# Shaping a minibinder for a polyisoprenoid-binding protein

A phenylalanine on a loop, with two methionines nearby, marks this site on the target, a polyisoprenoid-binding protein from Gammaproteobacteria. Every structure and outcome here reflects a computed picture of the interface, and none comes from an experiment.

Target sequence: MKKLIAAAILAAAAPLVSAADYTFDKVHTQILFSVSHMGFSNSNGAFVDFDGSFSFDEKDYSKSKVEVTIDTKSIDMNDATWNDHMMSEKWFNVAKFPTMMFKSKSVKKTGDKMFDVMGDLTLKGVTKSVTLKTKLNKVGTQMGKEKAGFSATATIDRTTFGMDTFAPMIGAEIPIRIEVEGVKK

Starting binder, 66 residues: SEEEKRRIRRRLERFLRRLKRGEVEIPEAELREAMAAYMGFAIKDKEIYDLMYRIWAKVKEIAARR

The two are predicted to dock like this:
């Protein structure tokens, strides 16, 4: 009797969920980065396989959360030889570290449709705090589904994750650019 | 070319041996620039890549002792 009443009360409290849940539209979600090649150019790369979800509250960004797992062997430097190097022990070591992960800790509004997602990035078994500087581009409806679109940037130092191969000739500072489309559950 | 790759490998091997013996007194910045000159070949040739990595690792080791 008491446990059933408590369960009913918790179920009745479900309308108090403040954030909407989204899945990634993986065709229109991109995880991009660049690395300096000896100061001559910036080589672009992507991770093309990832999974996760996020919740987003348009009225109170601080109630939002994100969790992403990235398949490290999905790295694409647009060159087969570069991809092989990146997957090797001296770089991502995908045999030992098949995934890297980002888990948000807090979200703070920084301006109109602008917010910081502070969280933990785990890369090569090392966890560091990273802030995603995020812009809300649009909330709308497409093909009968509610969608939300975001752009985000960050910069990390790969050497702090134990990936220092050829630093600084191959740049240690890694600009990250993320484009997201989410489909509301 | 294959001939150019063999020449580069020989130069890198000699340089690595001198580093291991402590016979190279090149400032780290100059050494980094010399390594950058061959990095383009390292992407395309496994032996040059491995030599460049070993040279880079040895230079890093030497710098950490100072």
């Amino acid at each position: 009797m008491k446990k059933l009443i408590a369960a009913a009360i918790l179920a009745a409290a479900a309308p108090l969920v403040s954030a909407a849940d989204y899945t990634f539209d993986k065709v229109h979600t991109q995880i991009l980065f660049s690395v300096s090649h000896m100061g001559f150019s910036n080589s672009n790369g992507a991770f093309v396989d990832f999974d996760g979800s996020f919740s987003f509250d348009e009225k109170d960004y601080s109630k939002s959360k994100v969790e992403v797992t990235i398949d490290t062997k999905s790295i694409d430097m647009n060159d087969a030889t570069w991809n092989d190097h990146m997957m090797s022990e001296k770089w991502f070591n995908v045999a030992k570290f098949p995934t890297m992960m980002f888990k948000s800790k807090s979200v703070k509004k920084t301006g109109d449709k602008m917010f910081d997602v502070m969280g933990d990035l785990t890369l090569k078994g090392v966890t560091k705090s990273v802030t995603l500087k995020t812009k809300l581009n649009k909330v709308g409806t497409q093909m009968g589904k509610e969608k939300a679109g975001f752009s985000a940037t960050a910069t990390i130092d790969r050497t702090t994750f134990g990936m220092d191969t050829f630093a600084p000739m191959i740049g240690a500072e890694i600009p990250i650019r993320i484009e997201v489309e989410g489909v509301k559950k | 070319s294959e001939e150019e790759k063999r020449r580069i490998r020989r130069r890198l091997e000699r340089f690595l041996r001198r580093l291991k013996r402590g016979e190279v007194e090149i400032p780290e910045a100059e050494l980094r620039e010399a390594m950058a000159a061959y990095m383009g070949f390292a992407i395309k040739d496994k032996e040059i890549y491995d030599l460049m990595y070993r040279i880079w690792a040895k230079v890093k080791e030497i710098a950490a002792r100072r």

The binder's second and third helices meet that phenylalanine, target F166, and its neighbors. Each round makes replacements in the template, the best design so far.

## Round 1: W56V

What happens when valine replaces the tryptophan in helix 3? The calculation strongly disfavors it. Binder W56 lies against target D164, T165 and F166 and hydrogen-bonds to the backbone of target A167, whereas the variant has no reliable predicted placement. Valine probably covers too little of this loop, and its side chain cannot donate that bond.

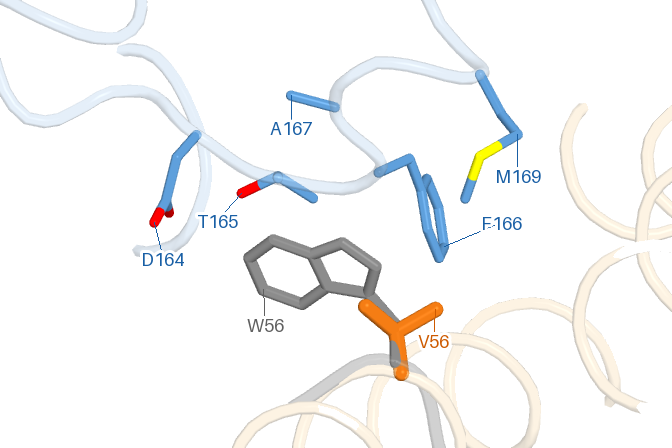
W56V, with the old side chain gray, the new one orange, and target residues including D164, T165, F166 and A167 blue. The close-ups each come from a single predicted structure, whose polar contacts are dashed; a bond that most other predictions lack is treated as absent in the text.

## Round 2: M39H, Y49P, K60G

How do histidine, proline and glycine fare together? They underperform badly in silico. In the template, M39 touches target M38 and F166, Y49 meets target H85, F166 and W91, and K60 forms a salt bridge with target D164. No dependable complex emerges afterward. Proline and glycine may destabilize helix 3, though the three effects cannot be separated.

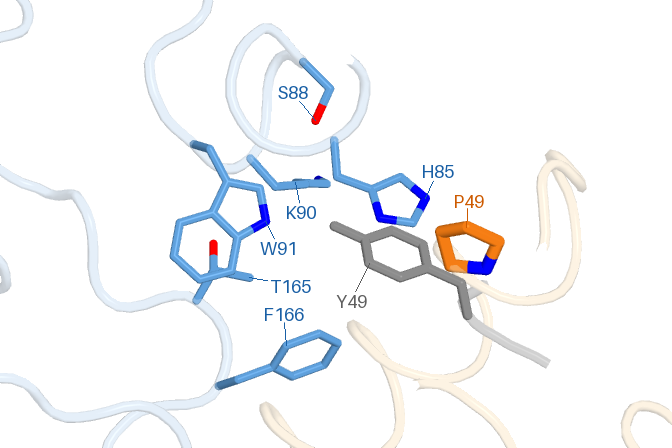
Y49P beside target H85, W91 and F166.

## Round 3: Y49Q, Y53Q

Can glutamines stand in for two tyrosines of helix 3? The pair is heavily disfavored by the calculation. Binder Y49 rests on target H85 and F166 and hydrogen-bonds to target W91, while Y53 covers target K90, T165 and F166. With glutamines, the binder's position becomes uncertain, suggesting that polar amides cannot supply the rings' broad packing surface.

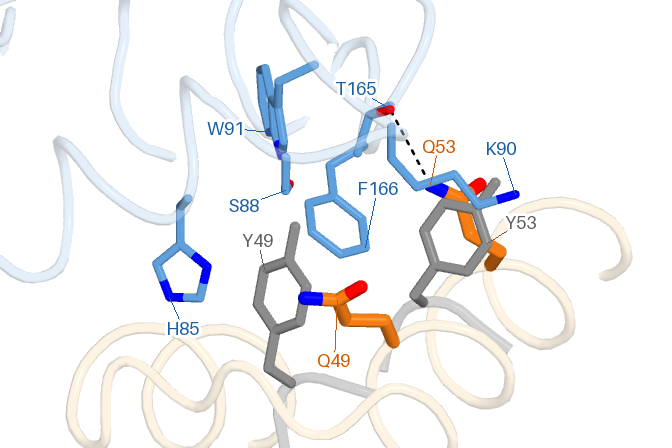
Y49Q and Y53Q with target H85, K90, W91, T165 and F166.

## Round 4: I43N, W56L

What about asparagine in helix 2 and leucine in helix 3? In silico, this design falls far below the template. Binder I43 had touched target W82, with a backbone hydrogen bond to target H85, and W56 had lined the target's F166 loop. The new contacts cannot be assigned reliably. Both replacements reduce nonpolar surface, and either could be responsible.

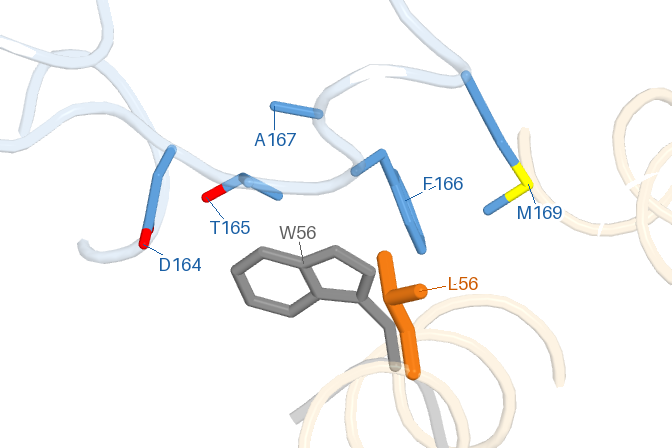
W56L near target D164, T165, F166 and A167.

## Round 5: A37L

Does a larger side chain at binder position 37 matter? The calculation favors leucine, and A37L joins the template. Neither residue keeps a steady hold on the target from this spot in helix 2, and binder R32 loses its packing against target M169. The contacts do not explain the gain.

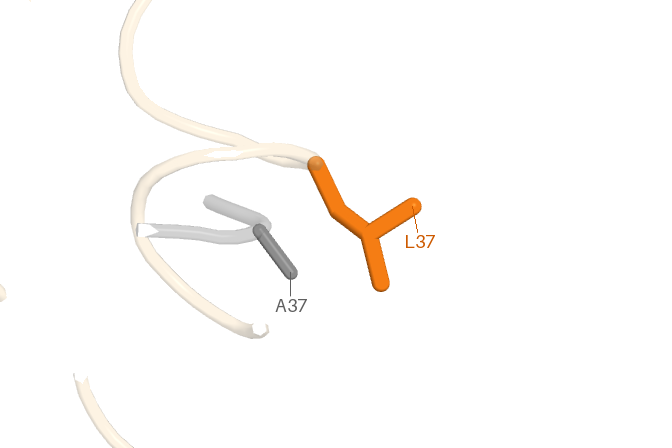
A37L, with no target residue near enough to draw.

## Round 6: L31P, M39F, Y49Q

What follows from proline and phenylalanine in helix 2, plus glutamine in helix 3? The combination underperforms by a wide margin in silico. Binder L31 had contacted target M169, M39 target F166, and Y49 target H85, F166 and W91. The variant cannot be placed with confidence, perhaps because proline distorts its helix or because the tyrosine ring is again missing.

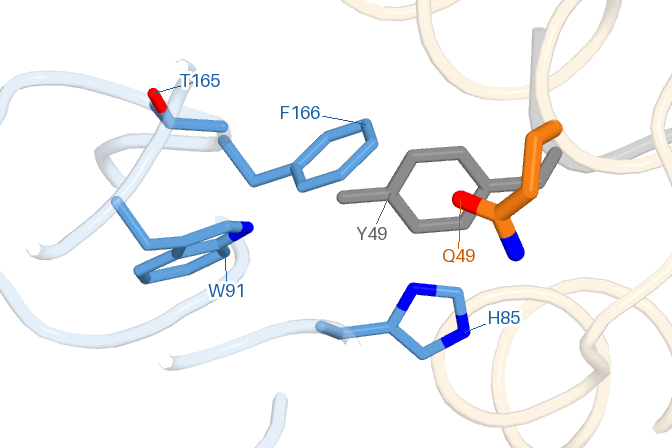
Y49Q alongside target H85, W91 and F166.

## Round 7: R32Y, K44Q, Y49F

How does the design respond to trading away two positive charges and the Y49 hydroxyl? It is strongly disfavored by the calculation. Binder Y32 settles against target P168 and M169, where arginine only grazed the surface, and Q44, like the lysine, hardly reaches target T81. Binder F49 still meets target H85 and F166 but lacks the hydrogen bond to target W91.

Elsewhere, binder M39 gains target M38, while binder L31, M35 and I43 lose target M169, M38 and T81, respectively. The missing hydrogen bond is a plausible cause, though it is not tested alone.

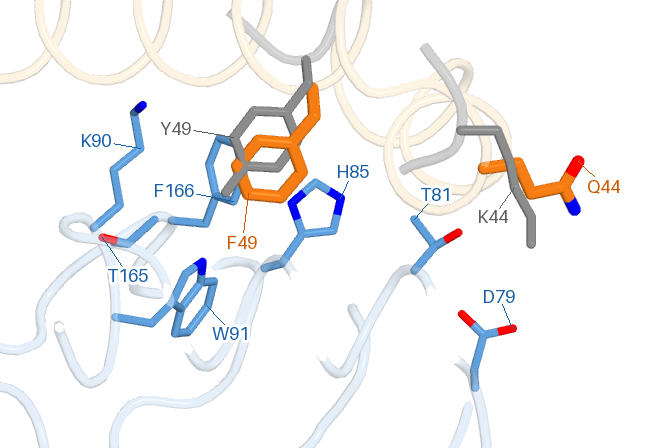
Y49F and K44Q with target D79, T81, H85, W91 and F166.

## Round 8: M35R

Can arginine take the place of this helix 2 methionine? It greatly underperforms in silico. Binder M35 nestles among target M38, F166 and M169, and with arginine no convincing arrangement is found. This greasy patch probably offers nothing to compensate for burying a charge.

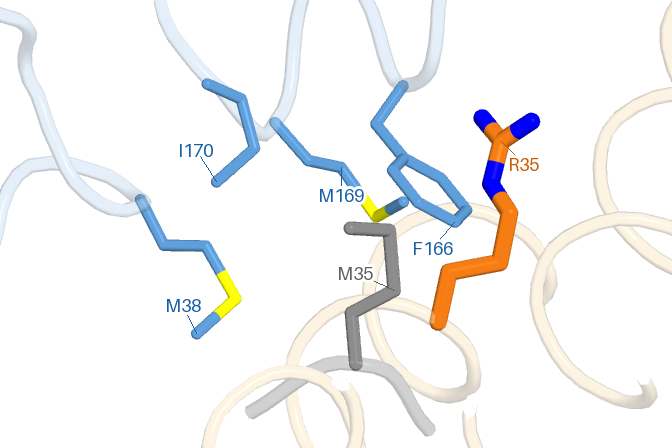
M35R among target M38, F166, M169 and I170.

## Round 9: I43M, K60E

What does a charge reversal do alongside a new methionine? The calculation disfavors the pair sharply. Binder I43 had leaned on target T81 and W82, and K60 had paired with target D164; the variant's placement is unresolved. Glutamate may repel that aspartate, and flexible methionine may fit less snugly than branched isoleucine.

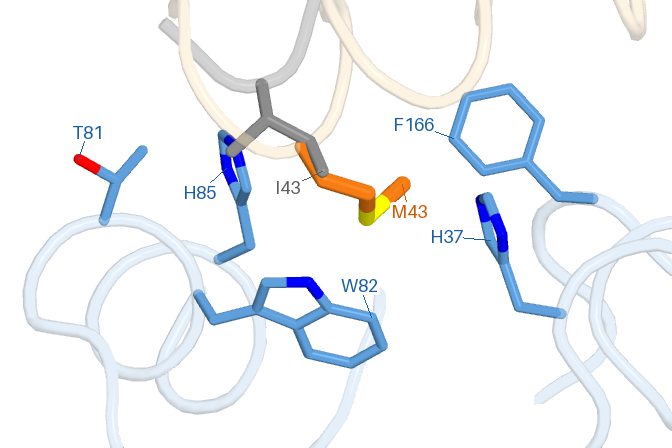
I43M beside target T81, W82 and H85.

## Round 10: L31D, I43T, Y53V

Where do aspartate, threonine and valine leave the design? Far behind the template in silico. Binder L31 had met target M169, I43 the target helix bearing W82, and Y53 target K90, T165 and F166. No trustworthy complex remains. Added polarity and lost bulk at packing positions are likely causes, with the share of each unknown.

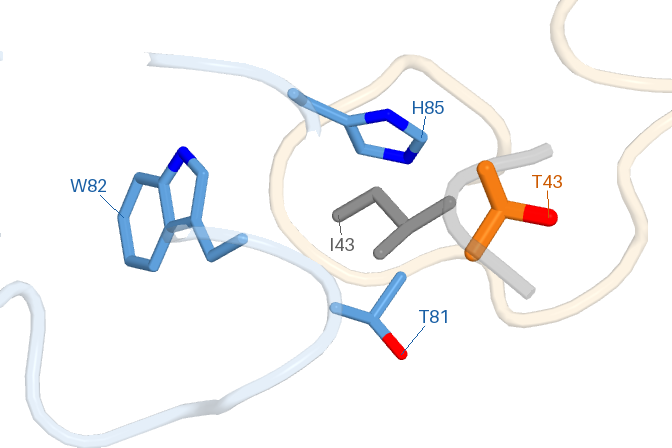
I43T next to target T81, W82 and H85.

## Round 11: K60H

How does histidine compare with lysine late in helix 3? It is disfavored by the calculation. The salt bridge to target D164 disappears and binder H60 finds no lasting partner, although binder R32 regains target M169. Shorter and mostly neutral, histidine seems a poorer match for the aspartate.

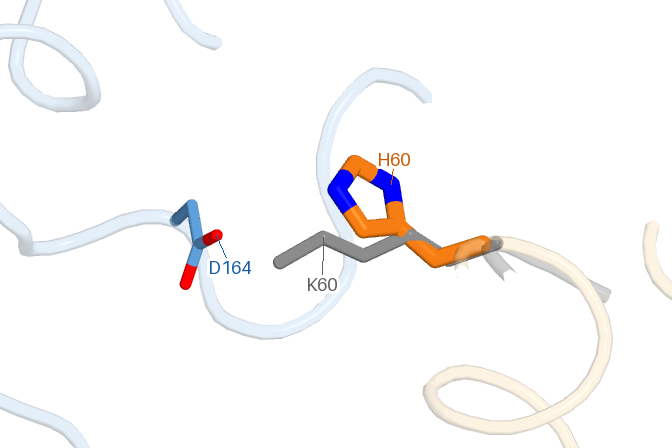
K60H with target D164.

## Round 12: M35F, M52L

What if two methionines become phenylalanine and leucine? The result outperforms the template in silico, and both replacements are kept. Binder F35 retains target M38, F166 and M169 and also reaches target I170, while L52 touches target F166 as methionine did. Binder R32 and A36 now pack against target M38, and Y49 against target K90. The ring may fill the nonpolar patch more fully, but this round cannot divide the credit.

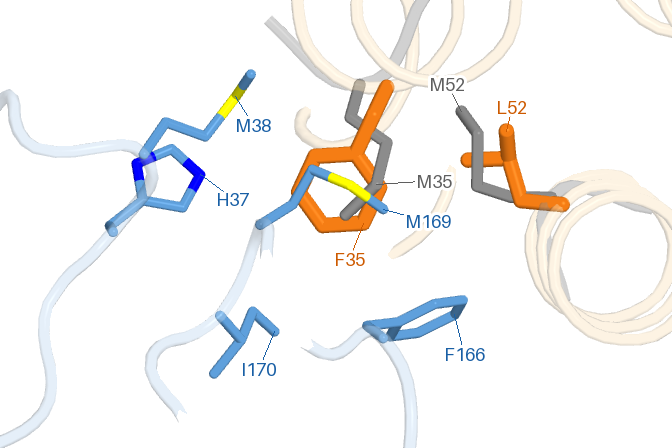
M35F and M52L with target M38, F166, M169 and I170.

## Round 13: L37A, K44R, L52M

What comes of two reversions combined with an arginine? The calculation strongly disfavors the set. Binder R44 keeps lysine's hydrogen bond to target T81 and adds a salt bridge to target D79. Binder A37 has no steady contact, and M52 stays on target F166. However, binder F35, A36 and Y49 lose target I170, M38 and K90, respectively. The new charge pair apparently cannot offset the other changes.

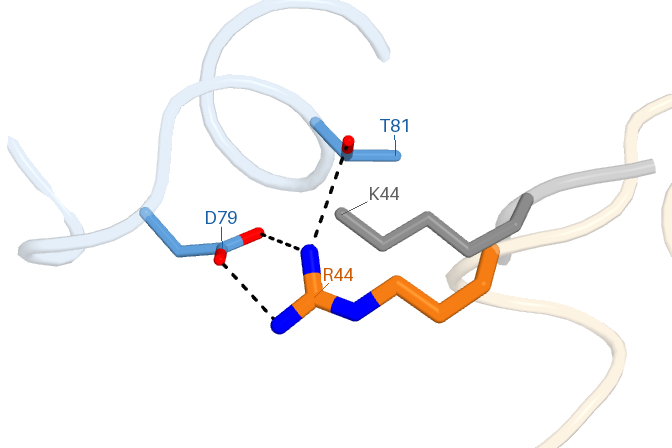
K44R near target D79 and T81.

## Round 14: S1G, E2L, R54E

Do replacements at the binder's N-terminus and in helix 3 make a difference? The calculation favors them, so all three enter the template. None of these positions holds a steady target contact before or after, and binder L52 loses its contact with target F166. An effect on the binder's own fold or charge is possible, but the interface offers no clear explanation.

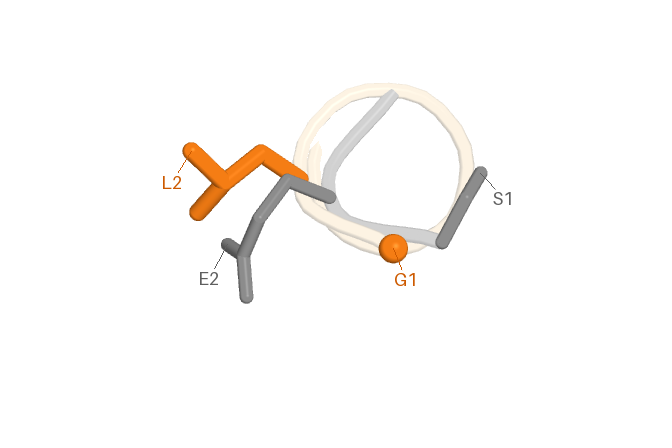
S1G and E2L, with no target residue close enough to show.

## Round 15: F35M

What happens when binder position 35 alone returns to methionine? The design underperforms in silico, so phenylalanine stays. Methionine keeps target M38, F166 and M169 but misses target I170, and binder R32 and A36 slip off target M38. This supports a contribution from the ring itself in round 12.

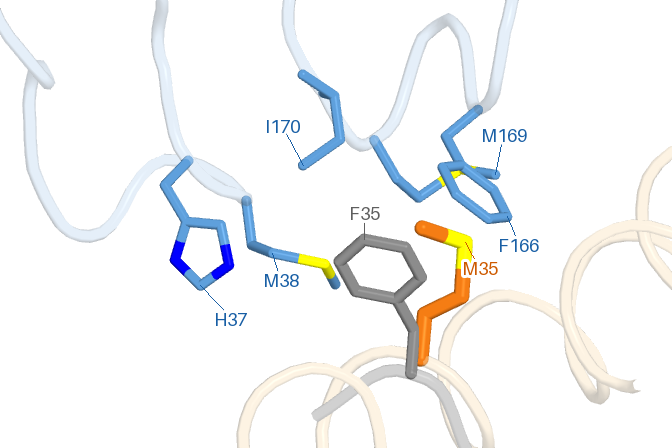
F35M amid target M38, F166, M169 and I170.

## Round 16: E4A, E33D, Y53D

How does one replacement in each helix play out? The trio is heavily disfavored by the calculation. Binder E4 and E33 had no steady target partners, whereas Y53 lay across target K90, T165 and F166. The variant has no well-defined placement. Exchanging that ring for a short, charged side chain is the likeliest cause, although it is not isolated.

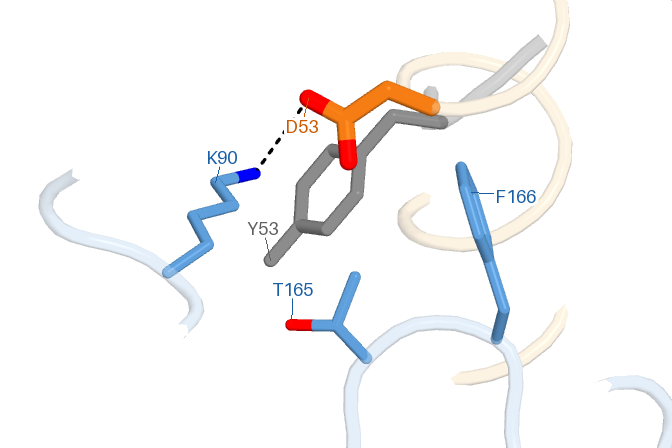
Y53D beside target K90, T165 and F166.

## The final design

The best design is the template from round 14, carrying S1G, E2L, M35F, A37L, M52L and R54E. It far outperforms the starting binder in silico, and its interface is predicted with confidence.

Final sequence: GLEEKRRIRRRLERFLRRLKRGEVEIPEAELREAFALYMGFAIKDKEIYDLLYEIWAKVKEIAARR

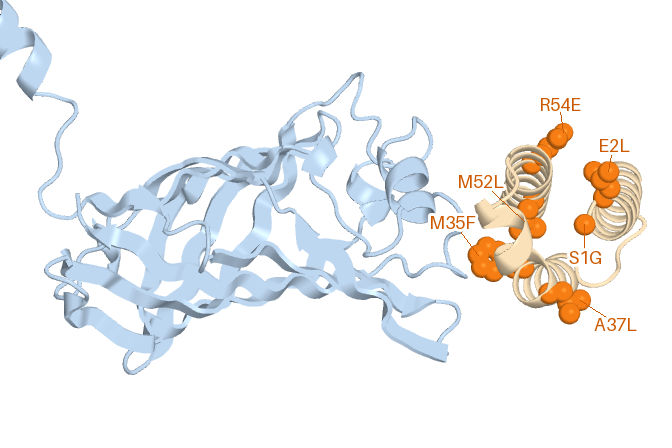
The final complex, with the target pale blue, the binder pale orange, and side chains that differ from the start as orange spheres.

## What this target wants from a binder

The predictions favor nonpolar and aromatic side chains around target F166. On binder helix 2, position 35 does best with phenylalanine among the residues tried, reaching target M38, F166, M169 and I170. Binder L31, A36 and M39 extend that surface, and I43 rests on target W82 and H85.

On helix 3, the favored design keeps W56 along the target's F166 loop, Y49 hydrogen-bonded to target W91, and Y53 across target K90, T165 and F166. The evidence for both tyrosines comes only from combined replacements. Complementary charges complete the modelled interface, with binder K60 paired to target D164 and binder D50 to target K90.

The calculations argue against arginine at binder position 35, a small residue like valine at 56 and loss of the positive charge at 60. Less directly, they discourage prolines within the contacting helices and polar replacements at packing positions. Positions without target contacts also deserve attention, since changes there account for two of the predicted gains.